# Side-chain swaps in a nanobody against a Sulfitobacter STAS domain-containing protein

Target, a STAS domain-containing protein from Sulfitobacter: MTCKIMLSDRLHSGKADDLIRLLAQKSGQDITIDGLKVLSVGARAAEILLRFQRFCLSSGHVFQIEASPDFVDDLRLMGMAEALLGGEQPL

Starting nanobody (VHH): QVQLVESGGGLVQAGGSLRLSCAASGFTERILQMAWYRQAPGKEREWVAAILTDDGSTRYADSVKGRFTISRDNAKNTVYLQMNSLKPEDTAVYYCNVMASDSDGSLYFYWGQGTQVTVSA

Here is the predicted structure of the unmutated complex.
Amino acid sequence: MTCKIMLSDRLHSGKADDLIRLLAQKSGQDITIDGLKVLSVGARAAEILLRFQRFCLSSGHVFQIEASPDFVDDLRLMGMAEALLGGEQPL
Amino acid sequence: QVQLVESGGGLVQAGGSLRLSCAASGFTERILQMAWYRQAPGKEREWVAAILTDDGSTRYADSVKGRFTISRDNAKNTVYLQMNSLKPEDTAVYYCNVMASDSDGSLYFYWGQGTQVTVSA
């Protein structure tokens, strides 16, 4: 059962609570994040995604992000692109 | 100090019932979701049920729908799993899980120590 979660175009700190609630509603499943429309992402939102990914993997679920070029660029600037977008082994 | 304490596990015959409890204490963070997971010997941990604290909505794994009910007592900060019509394949260690956030918006996950449920044929 793979659940797809649509991200908004701008994921700055003001959206952190909304992102957390969206992820909580879908926890316990294999997750694909649809980030193809993302124009920018802030550090807090990226950290939320990283912590949620680690939880998904540790609880036996798949976590993947389909990222736009702008999303990838922001993650690279924060040093998070490999962790969030790469084919890492399960934790 | 955050603590999650599960109780209510035990040995029961197939078709029987058990009620699990998980008491949550010591949280300074806002609890967002309380959930039950289980792990049978030789298998990966699997999600069973969850309840969201803001609106009380519940979700269940397909394997337990109609048999298990998750509920929450806000006054005691306690989550329950009522397990009816138990089957031998429900045999597992059941874990309480809490998803919480702090005032900075950071996300945290907490696990209990687990309680054994054994369902005999």
């Amino acid at each position: 059962m793979t659940c797809k979660i649509m991200l908004s175009d701008r994921l700055h700190s003001g959206k952190a609570d909304d992102l957390i609630r969206l992820l909580a509603q879908k926890s316990g499943q294999d997750i694909t994040i649809d980030g193809l429309k993302v124009l920018s992402v802030g550090a807090r939102a990226a950290e939320i995604l990283l912590r949620f990914q680690r939880f998904c993997l540790s609880s036996g679920h798949v976590f993947q992000i389909e990222a736009s070029p702008d999303f990838v660029d922001d993650l690279r600037l924060m040093g998070m692109a490999e962790a969030l977008l790469g084919g890492e082994q399960p934790l | 100090q955050v603590q999650l304490v599960e109780s209510g596990g035990g040995l029961v015959q197939a078709g029987g019932s058990l009620r699990l409890s998980c008491a949550a204490s010591g949280f300074t963070e806002r609890i967002l979701q309380m959930a039950w997971y289980r792990q049978a010997p030789g298998k990966e941990r699997e999600w069973v049920a969850a309840i969201l604290t803001d609106d009380g909505s519940t979700r269940y794994a397909d394997s337990v729908k109609g048999r298990f009910t998750i509920s929450r007592d806000n006054a005691k900060n306690t989550v329950y799993l009522q397990m009816n019509s138990l089957k031998p394949e429900d045999t597992a260690v059941y874990y309480c899980n809490v998803m919480a956030s702090d005032s900075d918006g950071s996300l945290y996950f907490y696990w209990g120590q687990g309680t054994q449920v054994t369902v005999s044929a």

The site is a mostly helical surface where target I20, A24, F52 and F55 lie among charged residues, including D17, R21, R44 and R51, next to a loop carrying S27 and G28. The nanobody meets it with its CDR loops and part of its framework. Residues are numbered sequentially along each chain, not by an antibody scheme.

All structures and binding effects are computed, and none has been checked by experiment. Each trial applies one or more swaps to the reference, the best design so far, which is initially the starting nanobody.

## 1. L107R/Y108N

In binder CDR3, L107 rests against target I20 and F52 and makes a backbone hydrogen bond to R51, which binder Y108 only grazes. In the model, variant L107R/Y108N behaves as a severely compromised binder. It has no reliable placement on the target. An arginine between hydrophobic residues and near R51 is a plausible cause, but the swaps cannot be separated.

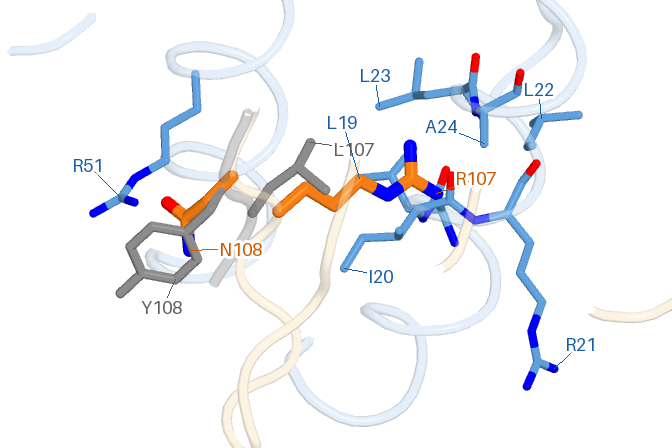
L107R/Y108N laid onto the reference pose near target I20, R21 and R51, with old side chains gray, new ones orange and target residues blue. Only one of the repeated predictions is pictured each time, with dashes for its possible hydrogen bonds; the discussion ignores those that don't recur across predictions.

## 2. F109Y

Binder F109, in CDR3, lies against the target's aromatic pair, F52 and F55. As long as F109Y is included, the binder is predicted to fall far short of the reference. The model finds no dependable binding arrangement. Tyrosine adds only a hydroxyl, which suggests that this spot has little room or no polar partner for it.

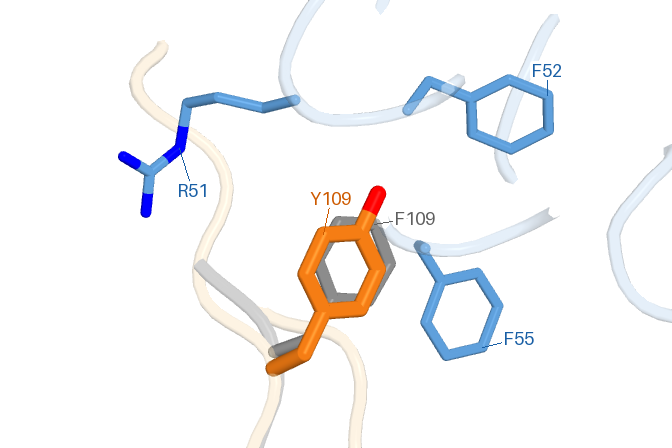
F109Y beside target R51, F52 and F55.

## 3. D104R

Binder D104, in CDR3, hydrogen-bonds through its backbone to target R44. Per the model, binding after D104R moves neither up nor down, so the reference stands. The hydrogen bond survives the charge reversal, probably because it does not involve the binder's side chain.

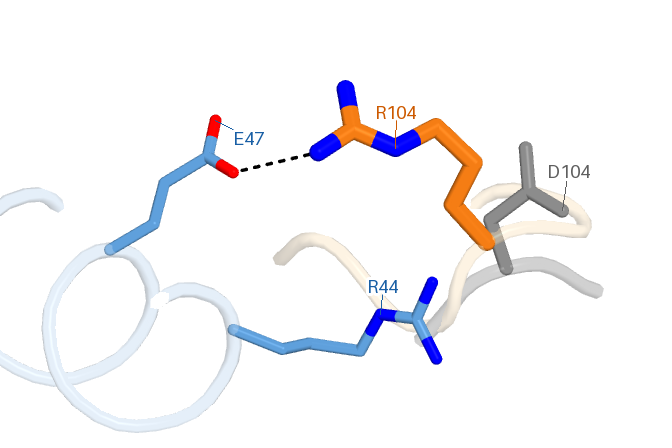
D104R beside target R44 and E47.

## 4. E29F/D104G

Binder E29, in CDR1, has no persistent target contact, while D104 has its backbone bond to target R44. The binder with E29F/D104G is expected to bind about as avidly as the reference, and neither swap is kept. F29 finds no steady partner and G104 retains the bond, again suggesting that the side chain at 104 matters little.

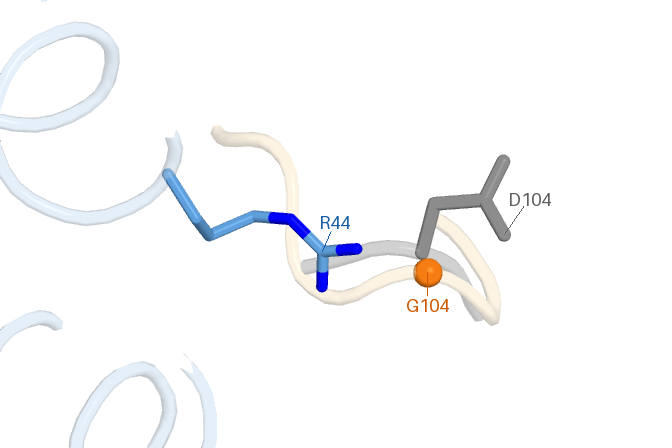
D104G beside target R44.

## 5. L107E/F109Q

Together, binder L107 and F109 cover target I20, F52 and F55. The L107E/F109Q variant is predicted to show far weaker binding than the reference. No trustworthy complex emerges. Both swaps bring polar groups to a hydrophobic surface, where the cost of shedding water probably goes unrepaid.

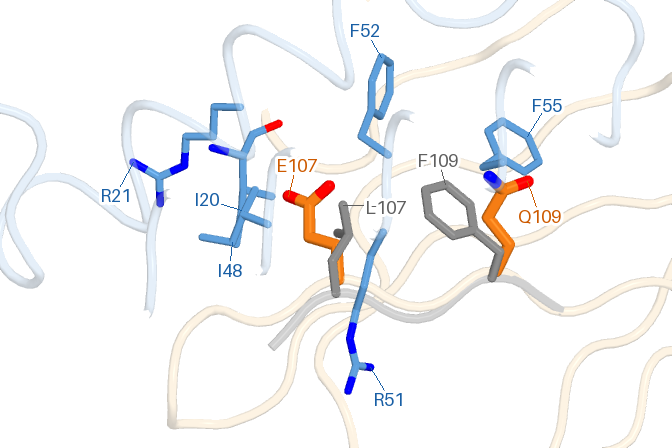
L107E/F109Q laid onto the reference pose near target I20, R51, F52 and F55.

## 6. L107F

Binder L107 sits against target I20 and F52, with its backbone bonded to R51. L107F probably impairs binding, according to the model. F107 keeps these contacts and also presses against R51, while binder M99 reaches target F55. The added contacts do not explain the decline, although a rigid ring may fit less comfortably than leucine.

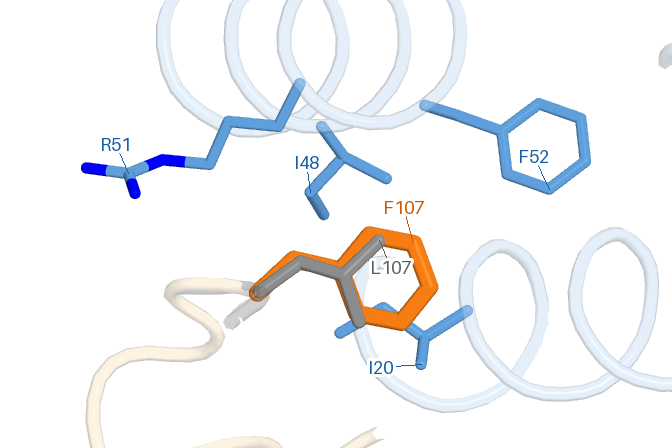
L107F among target I20, I48, R51 and F52.

## 7. G56D

Binder G56, in CDR2, makes no lasting contact with the target. Variant G56D behaves in the model as a binder equivalent to the reference and is not retained. D56 is likewise out of contact, so its charge probably faces solvent.

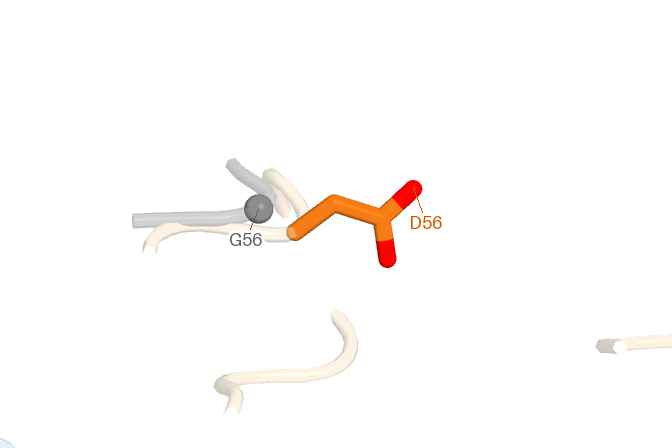
G56D, with no target residue close enough to be drawn.

## 8. R59K/L107A

Binder R59, in CDR2, hydrogen-bonds to the backbone of target A24, Q25 and S27 and to the S27 side chain, and lies along Q25 and K26. Binder L107 covers target I20 and F52. With R59K/L107A included, the binder is expected to underperform the reference by a wide margin. Its position on the target becomes uncertain. Lysine offers fewer hydrogen-bond donors and alanine less hydrophobic surface, and either loss could be responsible.

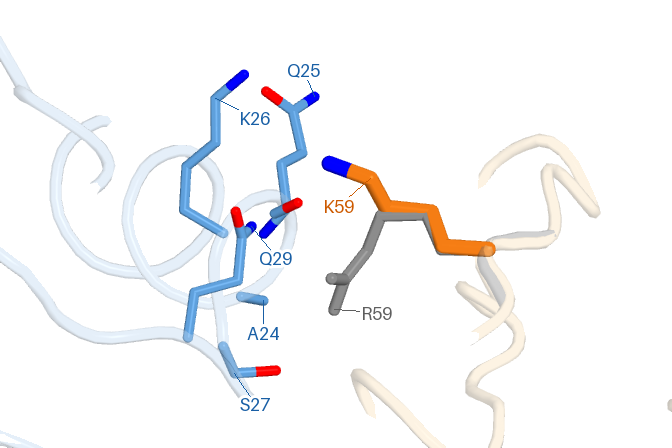
R59K laid onto the reference pose near target A24, Q25, K26 and S27.

## 9. Q33T/N97W

Binder Q33, in CDR1, hydrogen-bonds to target S27, and binder N97, in CDR3, touches target F55. Per the model, binding after Q33T/N97W moves sharply downward. The variant cannot be placed with confidence. Threonine may be too short to reach S27, or tryptophan too bulky beside F55.

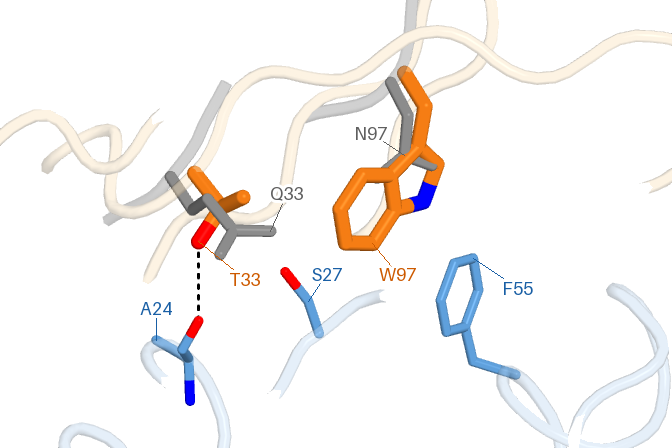
Q33T/N97W near target A24, S27 and F55.

## 10. L52I/S106I

Binder L52, in CDR2, rests on target A24, and binder S106, in CDR3, brushes target R51. By prediction, the binder with L52I/S106I should bind about as avidly as the reference, which remains in place. I52 keeps the A24 contact and I106 settles against R51, but binder R59 loses its bond to the A24 backbone. These changes may offset one another, or each may simply be minor.

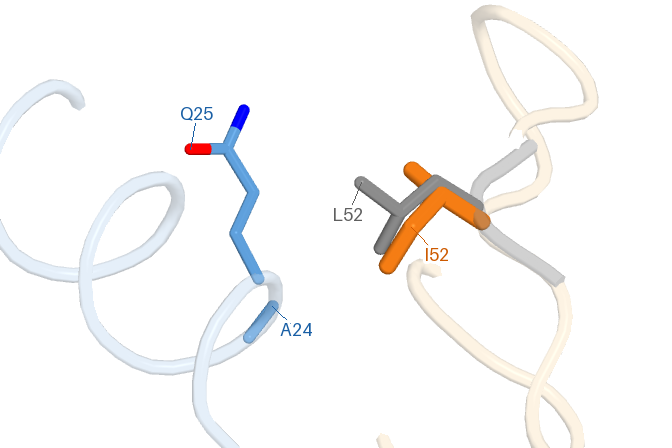
L52I beside target A24 and Q25.

## 11. F109Q

The ring of binder F109 contacts target F52 and F55. The F109Q variant will presumably show much weaker binding than the reference, judging by the model. No well-defined complex is found. This swap alone could therefore account for trial 5, and glutamine seems a poor substitute for a nonpolar ring against the aromatic pair.

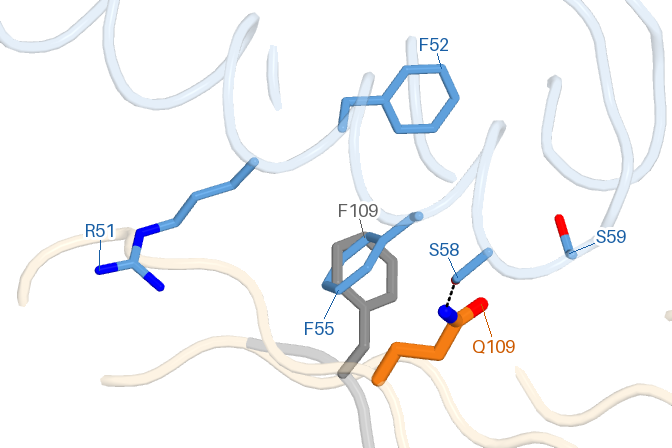
F109Q near target R51, F52, F55, S58 and S59.

## 12. L52E

Binder L52 makes a hydrophobic contact with target A24. L52E is predicted to improve binding, and this variant becomes the reference. E52 only skims A24, while binder Q33 gains a hydrogen bond to the A24 backbone. Glutamate forms no salt bridge with the target, so the benefit may be indirect, perhaps by letting Q33 sit more favorably.

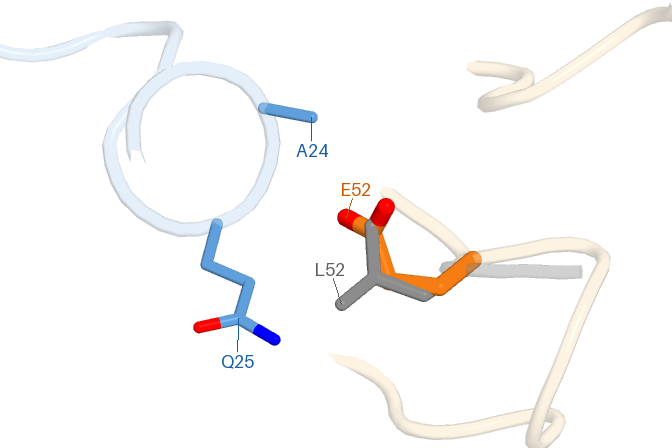
L52E beside target A24 and Q25.

## 13. L107T/F109L

Binder L107 and F109 still span target I20, F52 and F55. Variant L107T/F109L behaves as a heavily compromised binder in the model. Its docking is unreliable. Both replacements are smaller and may leave the patch poorly filled, though their separate effects are unknown.

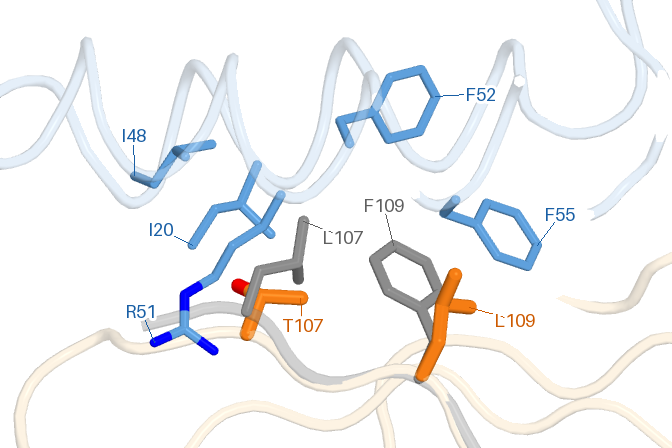
L107T/F109L laid onto the reference pose near target I20, R51, F52 and F55.

## 14. E52T/L107F

Binder E52 lightly touches target A24, and binder L107 lies against target I20 and F52. As long as E52T/L107F is included, the binder is expected to underperform the reference.

T52 has no steady contact, and F107 adds packing against target R51, as in trial 6. Binder Q33 loses its A24 backbone bond and Y108 its packing against R51. Binder L32 and M99 pick up target I20 and S27, respectively, while binder R30 comes near the like-charged target R21. L107F was unfavorable alone, so the share due to E52T is unclear.

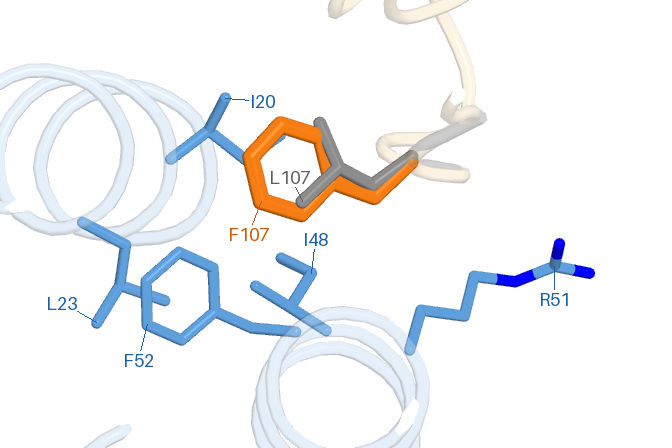
L107F among target I20, L23, I48, R51 and F52.

## 15. F109Y

Binder F109 contacts target F52 and F55 as in trial 2, but the reference now carries L52E. Per the model, binding after F109Y moves steeply downward. This time Y109 can be placed, against target R51, F52 and F55, but binder R59 loses its A24 backbone bond and Y108 its R51 packing. Accommodating the hydroxyl may shift the binder enough to disturb other contacts.

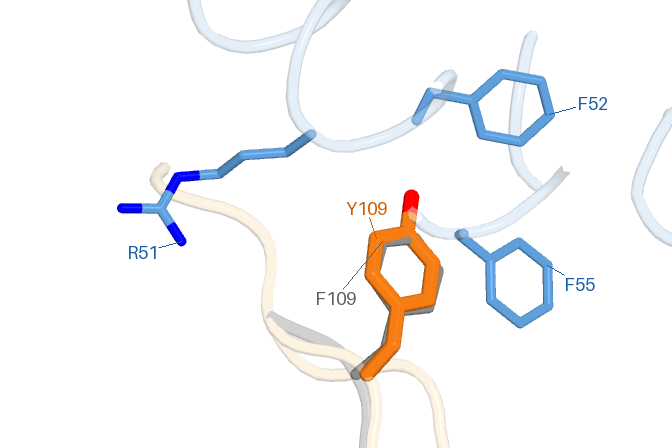
F109Y beside target R51, F52 and F55.

## 16. G105P

Binder G105, in CDR3, makes only glancing contact with target I20, R44 and I48. The binder with G105P is predicted to bind more avidly than the reference and replaces it, keeping L52E. P105 fits against target A16, D17 and I20. On either side, binder D104 now packs against target R44 and S106 hydrogen-bonds to target R51. Proline probably adds nonpolar surface while holding the loop in a shape that suits the site.

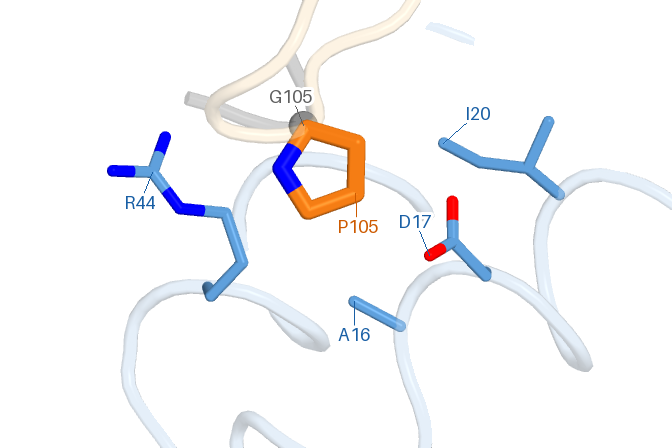
G105P beside target A16, D17, I20 and R44.

## 17. L107Q/F109Y

Binder L107 contacts target I20 and F52 and bonds through its backbone to R51, while binder F109 meets target F52 and F55. The L107Q/F109Y variant is expected to show far weaker binding than the reference.

Q107 retains only a faint contact with R51, and Y109 lies against R51, F52 and F55. The binder also loses the D104 contact with target R44, the P105 contact with I20 and the S106 bond to R51, suggesting that the loop has loosened. F109Y is already strongly unfavorable alone, so the cost of L107Q cannot be isolated.

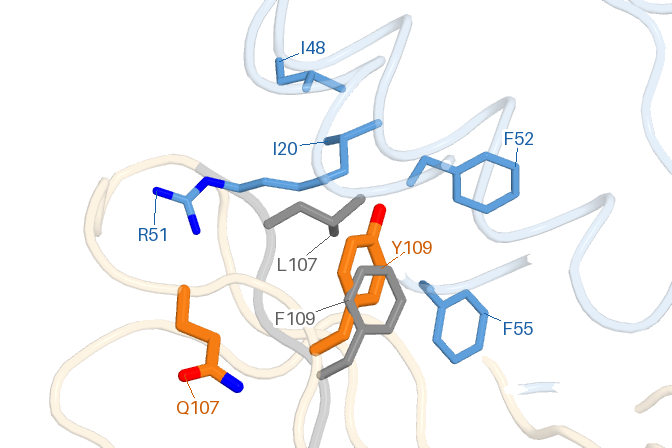
L107Q/F109Y among target I20, I48, R51, F52 and F55.

## 18. S106Q/L107D

Binder S106 hydrogen-bonds to target R51, and binder L107 covers target I20 and F52. In the model, S106Q/L107D greatly impairs binding. No credible bound arrangement remains. Aspartate likely suits the hydrophobic patch poorly despite the nearby R51, and the longer glutamine may also disrupt the bond at 106.

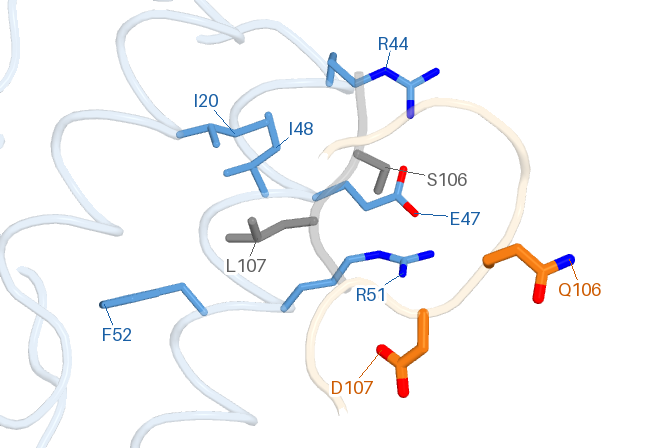
S106Q/L107D laid onto the reference pose near target I20, R44, R51 and F52.

## 19. S101I/L107I

Binder S101, in CDR3, has no stable target contact, while L107 touches target I20 and F52 and bonds through its backbone to R51. Variant S101I/L107I behaves as an improved binder in the model and becomes the reference.

I101 reaches target I20. I107 lies against I20 and R51, without the former F52 contact or backbone bond, and binder F109 gains contact with R51. Fuller hydrophobic coverage of I20 may explain the gain, but neither swap is tested alone.

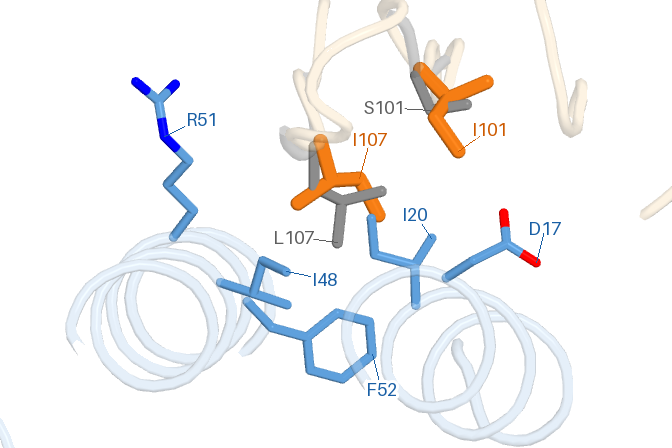
S101I/L107I among target D17, I20, I48, R51 and F52.

## What the predictions favor at this site

The best design carries L52E/S101I/G105P/L107I and is predicted to bind far better than the starting nanobody, with a confidently modeled interface.

Final sequence: QVQLVESGGGLVQAGGSLRLSCAASGFTERILQMAWYRQAPGKEREWVAAIETDDGSTRYADSVKGRFTISRDNAKNTVYLQMNSLKPEDTAVYYCNVMAIDSDPSIYFYWGQGTQVTVSA

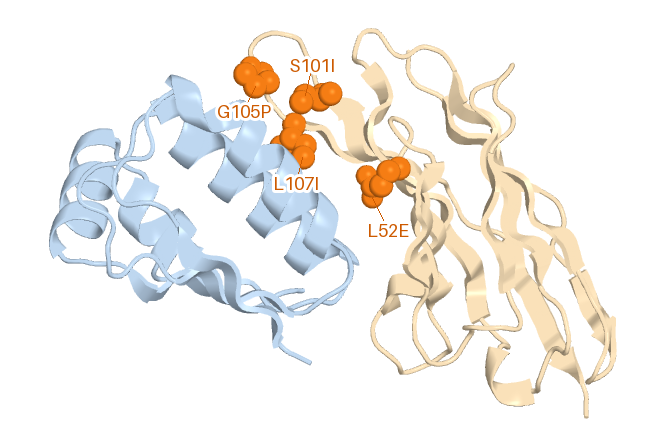
The final complex, with the target pale blue, the binder pale orange and side chains that differ from the start as orange spheres.

The predictions favor a CDR3 that covers the target's hydrophobic surface with closely fitting side chains. Binder position 109 calls for phenylalanine against target F52 and F55, since both tyrosine and glutamine are strongly disfavored. Position 107 suits leucine, or isoleucine alongside I101, against target I20. Proline at 105 extends this coverage to target A16 and D17, while binder S106 hydrogen-bonds to target R51.

Polar contacts hold another edge, where binder Q33 and R59 bond to target S27 and glutamate at binder position 52 is preferred to leucine. Framework residues Y37 and W111 contact target F55, and binder D54 forms a salt bridge with target R21, but none of these three is varied. Binder positions 29, 56 and 104 appear tolerant of the swaps tried.

The changes to avoid are polar groups at 109 and an aromatic ring at 107. Small, polar or charged residues at 107 also look risky, as do Q33T, R59K and N97W, although each of these is seen only together with another swap.